Q: What surface does this minibinder cover on the Fe-S cluster assembly protein HesB from Paenibacillaceae?

Target: MDFKMISKNAQYAAEDVLKSHIETAYRAAVGDDACEVSIASAIFDKDGVSFKAIALIFDQGGTIDFTGLIDFDLNVMLLLPEG

Starting binder: MSEFLIKMIKEVIEFAEEIIKKKEDDESLEELIEKLKDLRKALKEYEDDEEFVVNNKDKLIMREAFIEAAIGDEDAARETLEDLIELLKKMLSQ

Structure prediction before any mutation:
């Protein structure tokens, strides 16, 4: 199932939840609270949500693309780029 | 957890179980989504543990989105409802 196959209301509500939990996990993983995460895409699966996300880094002004999984109990697994 | 919230959760569980047992149609799934929205509203109104409310509200929002995505796919809908029932039972055991 593709996240974009549902209503806009449901999509926006789910994206807000995803943003909050993924952002918290990203900040903890990199040790940097001076960033903001946005969700580029999300795909629903029987095991949870596969996502692509973008971190905006405030101090340097750059962005970092990353992916991961978040299950329906909100356990986040990040796949961060090396280097 | 208040008696009202416990009763509401149990009623949603029963409704979801009936959908699975009787293989009810897509209209019943849409009604279940509306019941979940009502449950989230009741959770905020009748539960004092803010962390419990926020965490379970988010889990319910994700289940609502997944149920909507599963409309028209009988196997996906059944699996989604089983996950929802498991979550609701965990909430009652807290």
């Amino acid at each position: 199932m593709d996240f974009k196959m549902i209503s806009k209301n449901a999509q926006y509500a789910a994206e807000d939840v995803l943003k909050s939990h993924i952002e918290t996990a990203y900040r903890a993983a990199v040790g940097d609270d001076a960033c903001e995460v946005s969700i580029a895409s999300a795909i629903f699966d029987k095991d949870g949500v596969s996502f692509k996300a973008i971190a905006l880094i405030f101090d340097q002004g750059g962005t970092i693309d990353f992916t991961g999984l978040i299950d329906f109990d909100l356990n986040v697994m990040l796949l961060l780029p090396e280097g | 957890m208040s008696e009202f919230l416990i009763k509401m959760i149990k009623e949603v569980i029963e409704f979801a179980e009936e959908i699975i047992k009787k293989k009810e149609d897509d209209e019943s799934l849409e009604e279940l989504i509306e019941k979940l929205k009502d449950l989230r509203k009741a959770l905020k109104e009748y539960e004092d543990d803010e962390e419990f409310v926020v965490n379970n509200k988010d889990k319910l929002i994700m289940r609502e989105a997944f149920i909507e995505a599963a409309i028209g796919d009988e196997d996906a809908a059944r699996e989604t409802l089983e996950d929802l029932i498991e979550l609701l039972k965990k909430m009652l055991s807290q």

A: Its third helix lies across a largely hydrophobic target patch, including Val17, Leu18, Phe44 and Phe72, bordered by polar Ser7, His21 and Asp73. All structures and outcomes here are computed, and none is measured.

Q: Is the effect of F66A with A70F on affinity positive, negative or null?

A: Positive, by prediction, so this becomes the parent, the design that further mutations build on. Binder Ala66 keeps the old ring's contacts with target Phe44 and Phe72, while Phe70 reaches target Phe44 and Asp45, where alanine touched only Met1. The ring may fit better here, though neither mutation is tested alone.

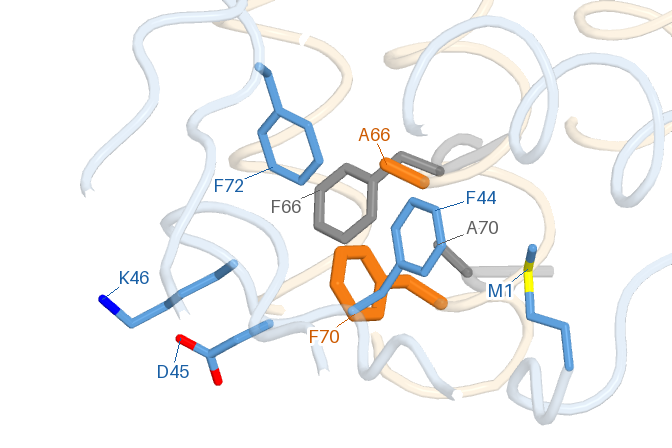
F66A and A70F, with old side chains gray, new ones orange, and target residues including Phe44 and Phe72 blue. Each close-up shows one of several predicted models, with close polar atoms joined by dashes; the description keeps to bonds found in a majority of the models.

Q: Is A65P with E79D bad news for binding?

A: Yes, predicted binding suffers. Binder Pro65 adds target Ala10 to alanine's Phe44 contact, but proline may strain the helix. The shorter binder Asp79 also nearly loses target Lys46.

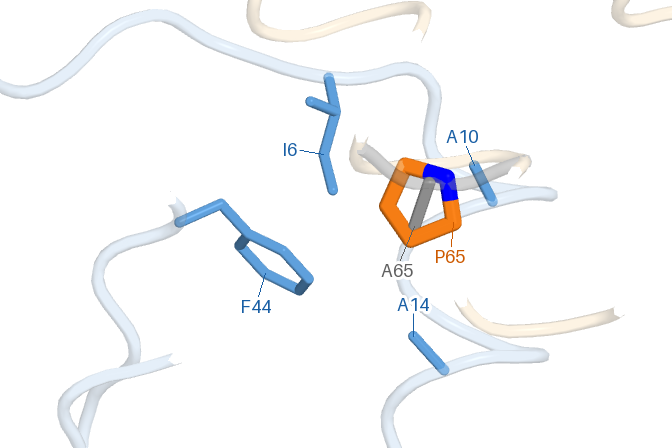
A65P near target Ala10 and Phe44.

Q: What is the expected affinity change for S28E with D48E?

A: None to speak of, so the parent stays. Neither binder position holds a lasting contact with the target, before or after.

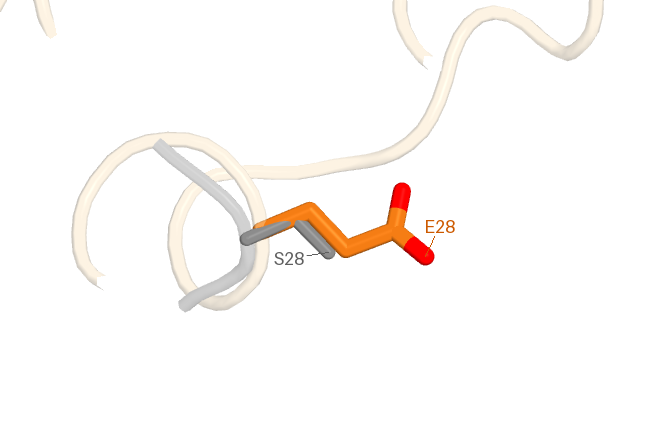
S28E, with no target residue close enough to draw.

Q: Does D58L with R63D raise affinity, lower it or leave it alone?

A: It sharply lowers predicted affinity. In the parent, Asp58 hydrogen-bonds to target His21, while Arg63 bonds to the target's Phe72 backbone and forms a salt bridge with its Asp73. The mutant cannot be placed reliably, but leucine's side chain cannot hydrogen-bond, and aspartate might repel target Asp73.

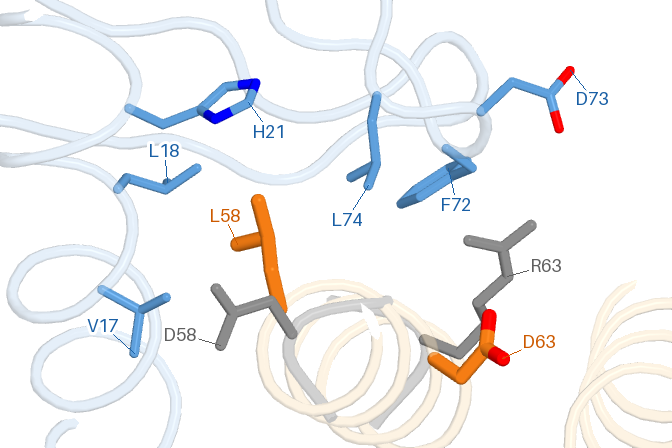
D58L and R63D near target His21, Phe72 and Asp73.

Q: Is E24P with M62L bad news?

A: No, good news: predicted binding rises, and both mutations enter the parent. Binder loop position 24 stays off the interface. Binder Leu62 keeps target Leu18 and Phe72 but gives up methionine's contacts with Val17 and Phe44. The less flexible leucine may fit more neatly, though the contacts alone don't explain the gain.

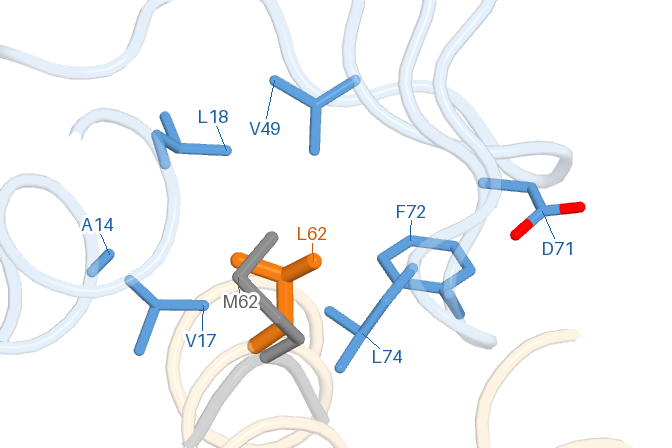
M62L near target Val17, Leu18 and Phe72.

Q: What affinity change is expected for R63A with A69S?

A: A decrease. Binder Ala63 only grazes target Phe72, losing arginine's hydrogen bond and salt bridge, and binder Ser69 keeps target Phe44 but loses Met1. Binder Lys59 and Lys90 now pair with target Asp73, apparently without making up the loss.

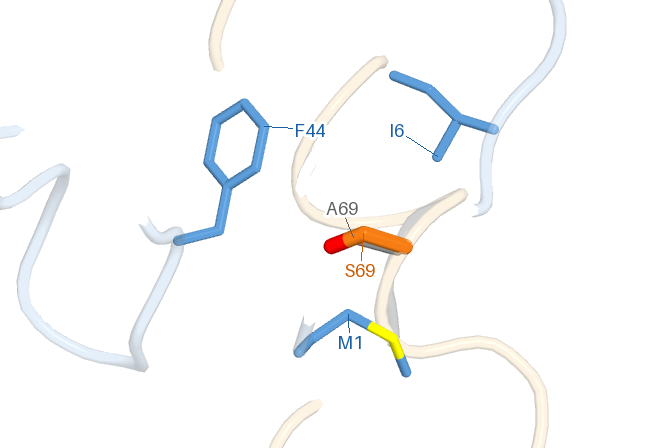
A69S near target Met1, Ile6 and Phe44.

Q: Is the effect of A65L with G72I positive, negative or null?

A: Strongly negative for predicted affinity. Binder Leu65 reaches target Ala10 and Ala14 as well as Phe44, but binder Leu62 loses target Leu18, and binder Glu68 loses target Ile6 and the Ser7 backbone. The bulk may wedge the helix away. Binder position 72 remains out of contact, though its loop may need glycine's flexibility.

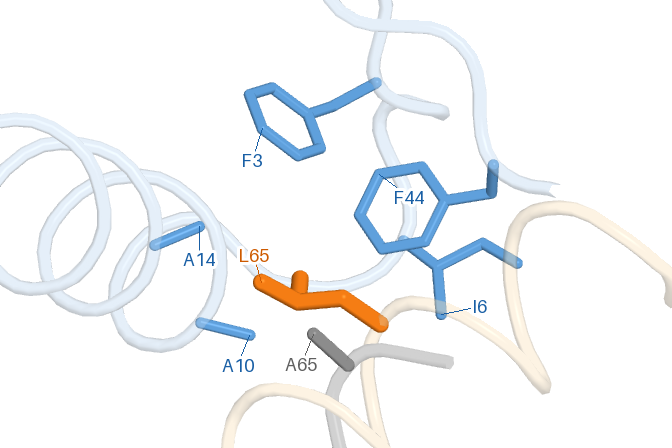
A65L near target Ala10, Ala14 and Phe44.

Q: Does K59Y with K90R hurt binding?

A: Yes, modelled binding suffers badly. Binder Tyr59 rests against target Asp73 and Leu74, as lysine did. Binder position 90, previously free, now pairs with Asp73, while binder Arg63 loses that salt bridge and its hydrogen bond. The arginines may be competing.

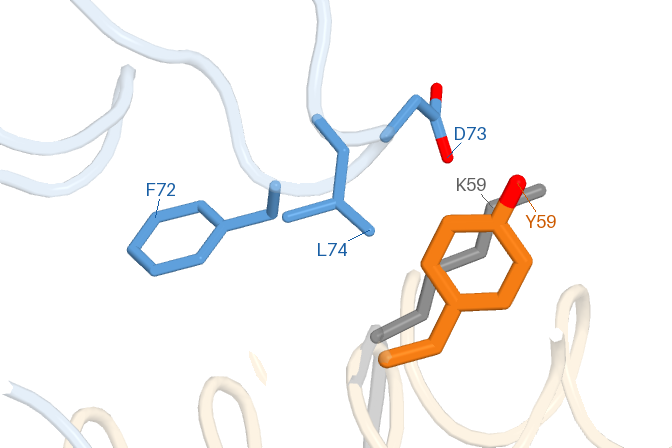
K59Y near target Phe72, Asp73 and Leu74.

Q: What is the expected affinity change for A66N with F70A?

A: A large decrease. Binder Phe70 covers target Met1, Phe44, Asp45 and Lys46, whereas alanine merely brushes Met1. Binder Asn66 still meets target Phe44 and Phe72, but a polar amide probably suits those rings poorly. Binder Arg63 also loses its salt bridge.

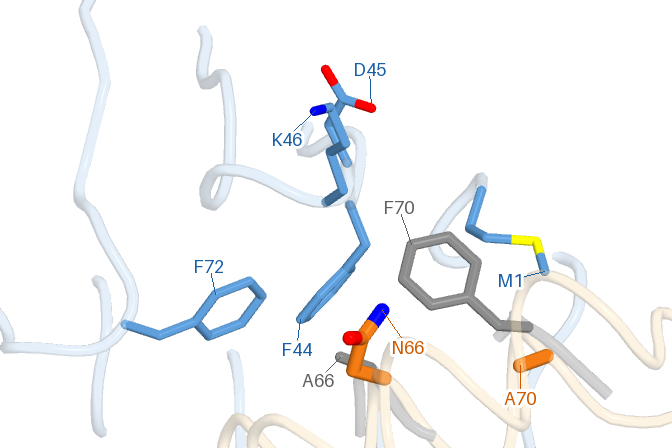
A66N and F70A near target Met1, Phe44 and Phe72.

Q: Is L62M with F70W positive, negative or null for affinity?

A: Negative, as computed. Binder Met62 adds target Ala14, Val17 and Phe44 to leucine's contacts, so touching more need not help. Binder Trp70 loses phenylalanine's contact with target Lys46, as does binder Glu79, suggesting that the larger ring fits less well. Either mutation could be responsible.

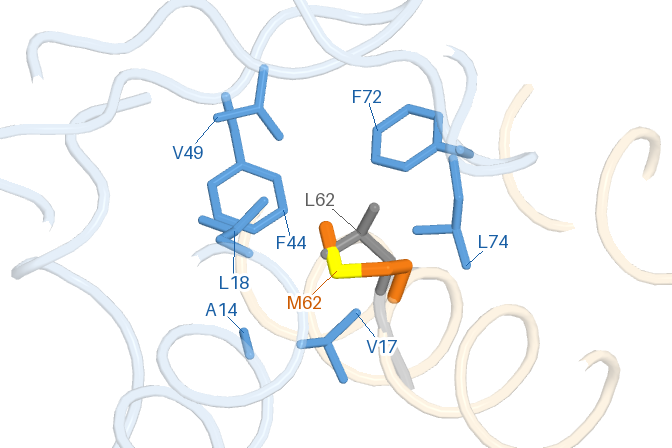
L62M near target Val17, Leu18, Phe44 and Phe72.

Q: Is D58E with E79D bad news for binding?

A: No, the prediction is neutral, and the parent stays. Binder Glu58 preserves aspartate's contact with target Val17 and hydrogen bond to His21. Binder Asp79 loses the salt bridge to target Lys46, which suggests that this pair matters little.

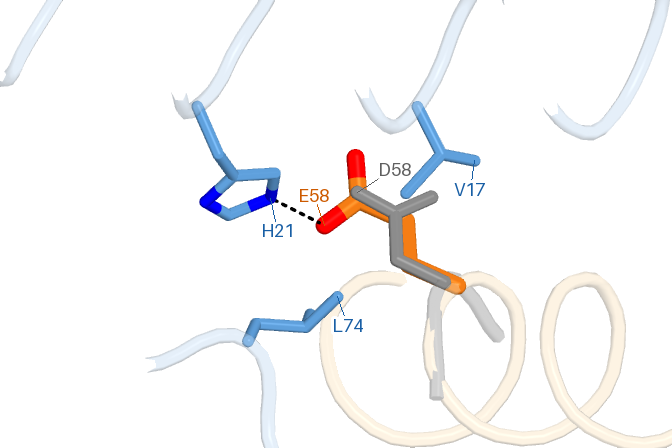
D58E near target Val17, His21 and Leu74.

Q: How is affinity expected to change with D58T and A65V?

A: It falls steeply. No dependable bound arrangement emerges, so the cause is uncertain. Binder Thr58 may miss aspartate's bond to target His21, and the branched Val65 may crowd the spot where alanine meets target Phe44.

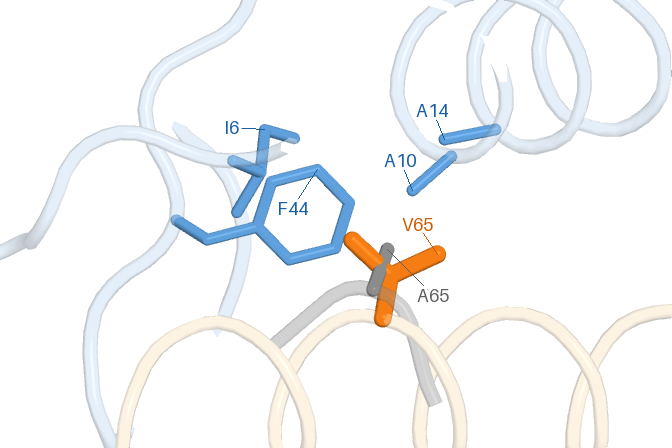
A65V near target Ala10, Ala14 and Phe44.

Q: Is the effect of F15K with A66S positive, negative or null?

A: Negative for predicted affinity. Binder Ser66 keeps target Phe44 and Phe72, but brings a hydroxyl to a nonpolar spot, and binder Arg63 loses its polar bonds. Binder position 15 is off the interface either way, though losing phenylalanine could disturb the fold.

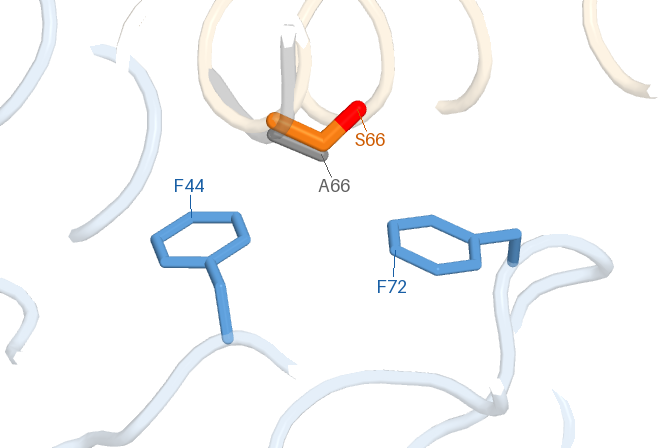
A66S near target Phe44 and Phe72.

Q: Is R63E with A65E bad for binding?

A: Yes, predicted binding drops greatly. Binder Glu63 still touches target Phe72 but loses arginine's polar bonds. Binder Glu65 puts a charge against nonpolar target Ala14 and Phe44, probably at a cost, and binder Glu68 loses its hydrogen bonds to target Ser7.

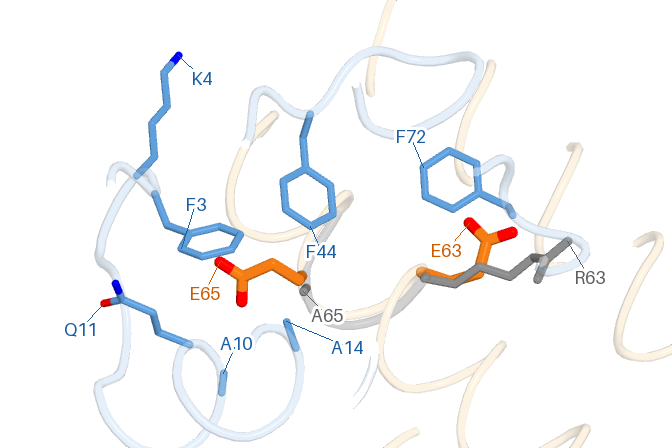
A65E and R63E near target Ala14, Phe44 and Phe72.

Q: What affinity change is expected for K59D with L62I?

A: A large decrease. Binder Asp59 hardly reaches target Asp73 and Leu74, where lysine rested, perhaps because the acids repel. Binder Ile62 adds target Ala14, Val17 and Leu74, but its branching near the backbone may suit the helix less than leucine does.

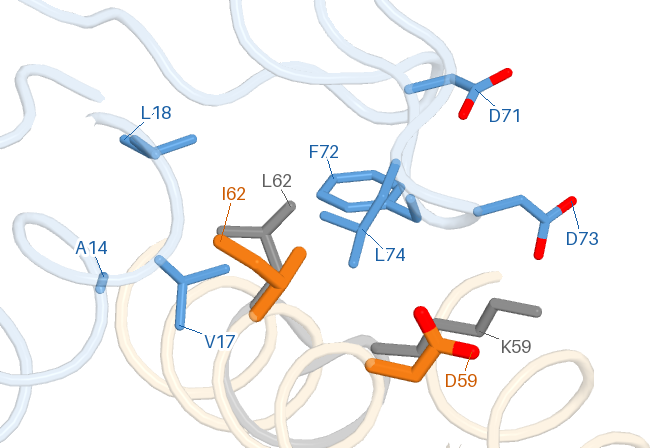
L62I and K59D near target Leu18, Asp73 and Leu74.

Q: Is R63H with A69S positive, negative or null for affinity?

A: Negative, by prediction. Binder His63 stays against target Phe72 without arginine's hydrogen bond or salt bridge, plausibly because it is shorter and mostly uncharged. Binder Ser69 again loses target Met1.

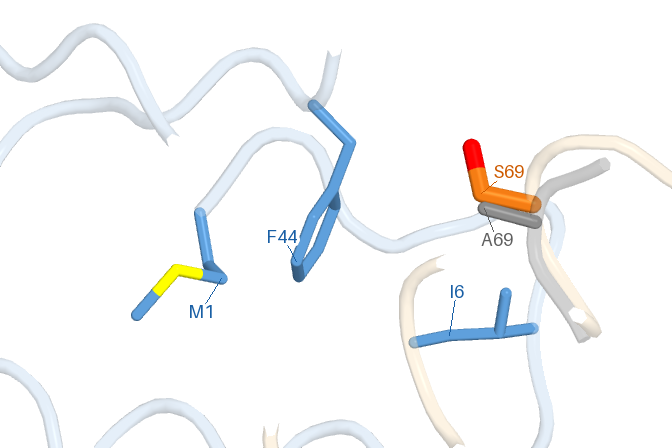
A69S near target Met1, Ile6 and Phe44.

Q: Is R63K with F70Y bad news?

A: Yes, computed binding suffers. Binder Lys63 touches target Phe72 but makes neither of arginine's polar bonds, so charge alone seems insufficient. Binder Tyr70 gains hydrogen bonds to the backbone of target Phe44, Asp45 and Lys46, but loses phenylalanine's packing against Met1 and Lys46.

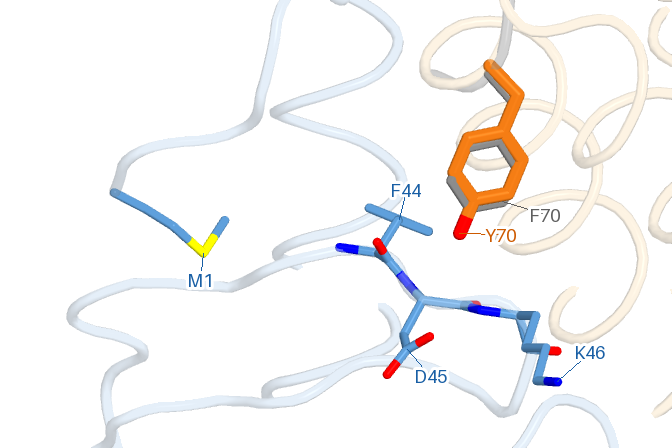
F70Y near target Met1, Phe44, Asp45 and Lys46.

Q: Which design comes out best?

A: The one carrying E24P, M62L, F66A and A70F, which is predicted to bind far better than the start, with a confidently modelled interface.

Final binder: MSEFLIKMIKEVIEFAEEIIKKKPDDESLEELIEKLKDLRKALKEYEDDEEFVVNNKDKLILREAAIEAFIGDEDAARETLEDLIELLKKMLSQ

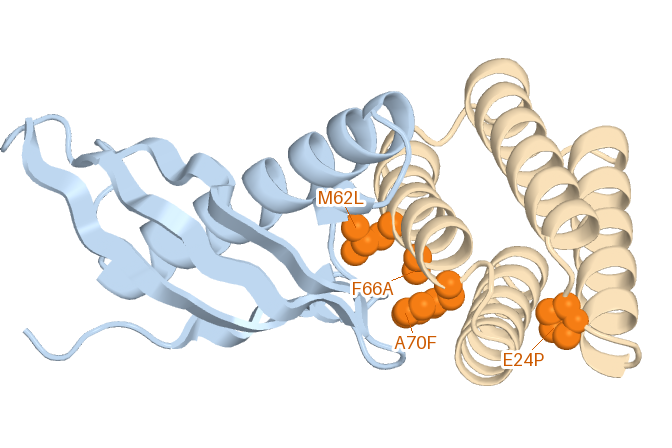
The final complex, with the target pale blue, the binder pale orange and the mutated side chains as orange spheres.

Q: So what does this target want from a binder?

A: The predictions favor a helix with a closely fitted nonpolar face: binder Leu62 against target Leu18 and Phe72, small alanines at binder positions 65, 66 and 69 over target Phe44, and binder Phe70 spanning target Met1 and Phe44 to Lys46.

Around that face, they favor binder Arg63 for the target's Phe72 backbone and Asp73, binder Lys59 beside that same acid, and aspartate or glutamate at binder position 58 for target His21. Binder Ile61 and Glu68 also contact the target but are never varied.

Designs fare worse with proline, bulk or charge at binder position 65, polar side chains at 66 or 69, an acid at 59, or any tested replacement of Arg63 or Phe70. Because the mutations come in pairs, each preference remains an inference.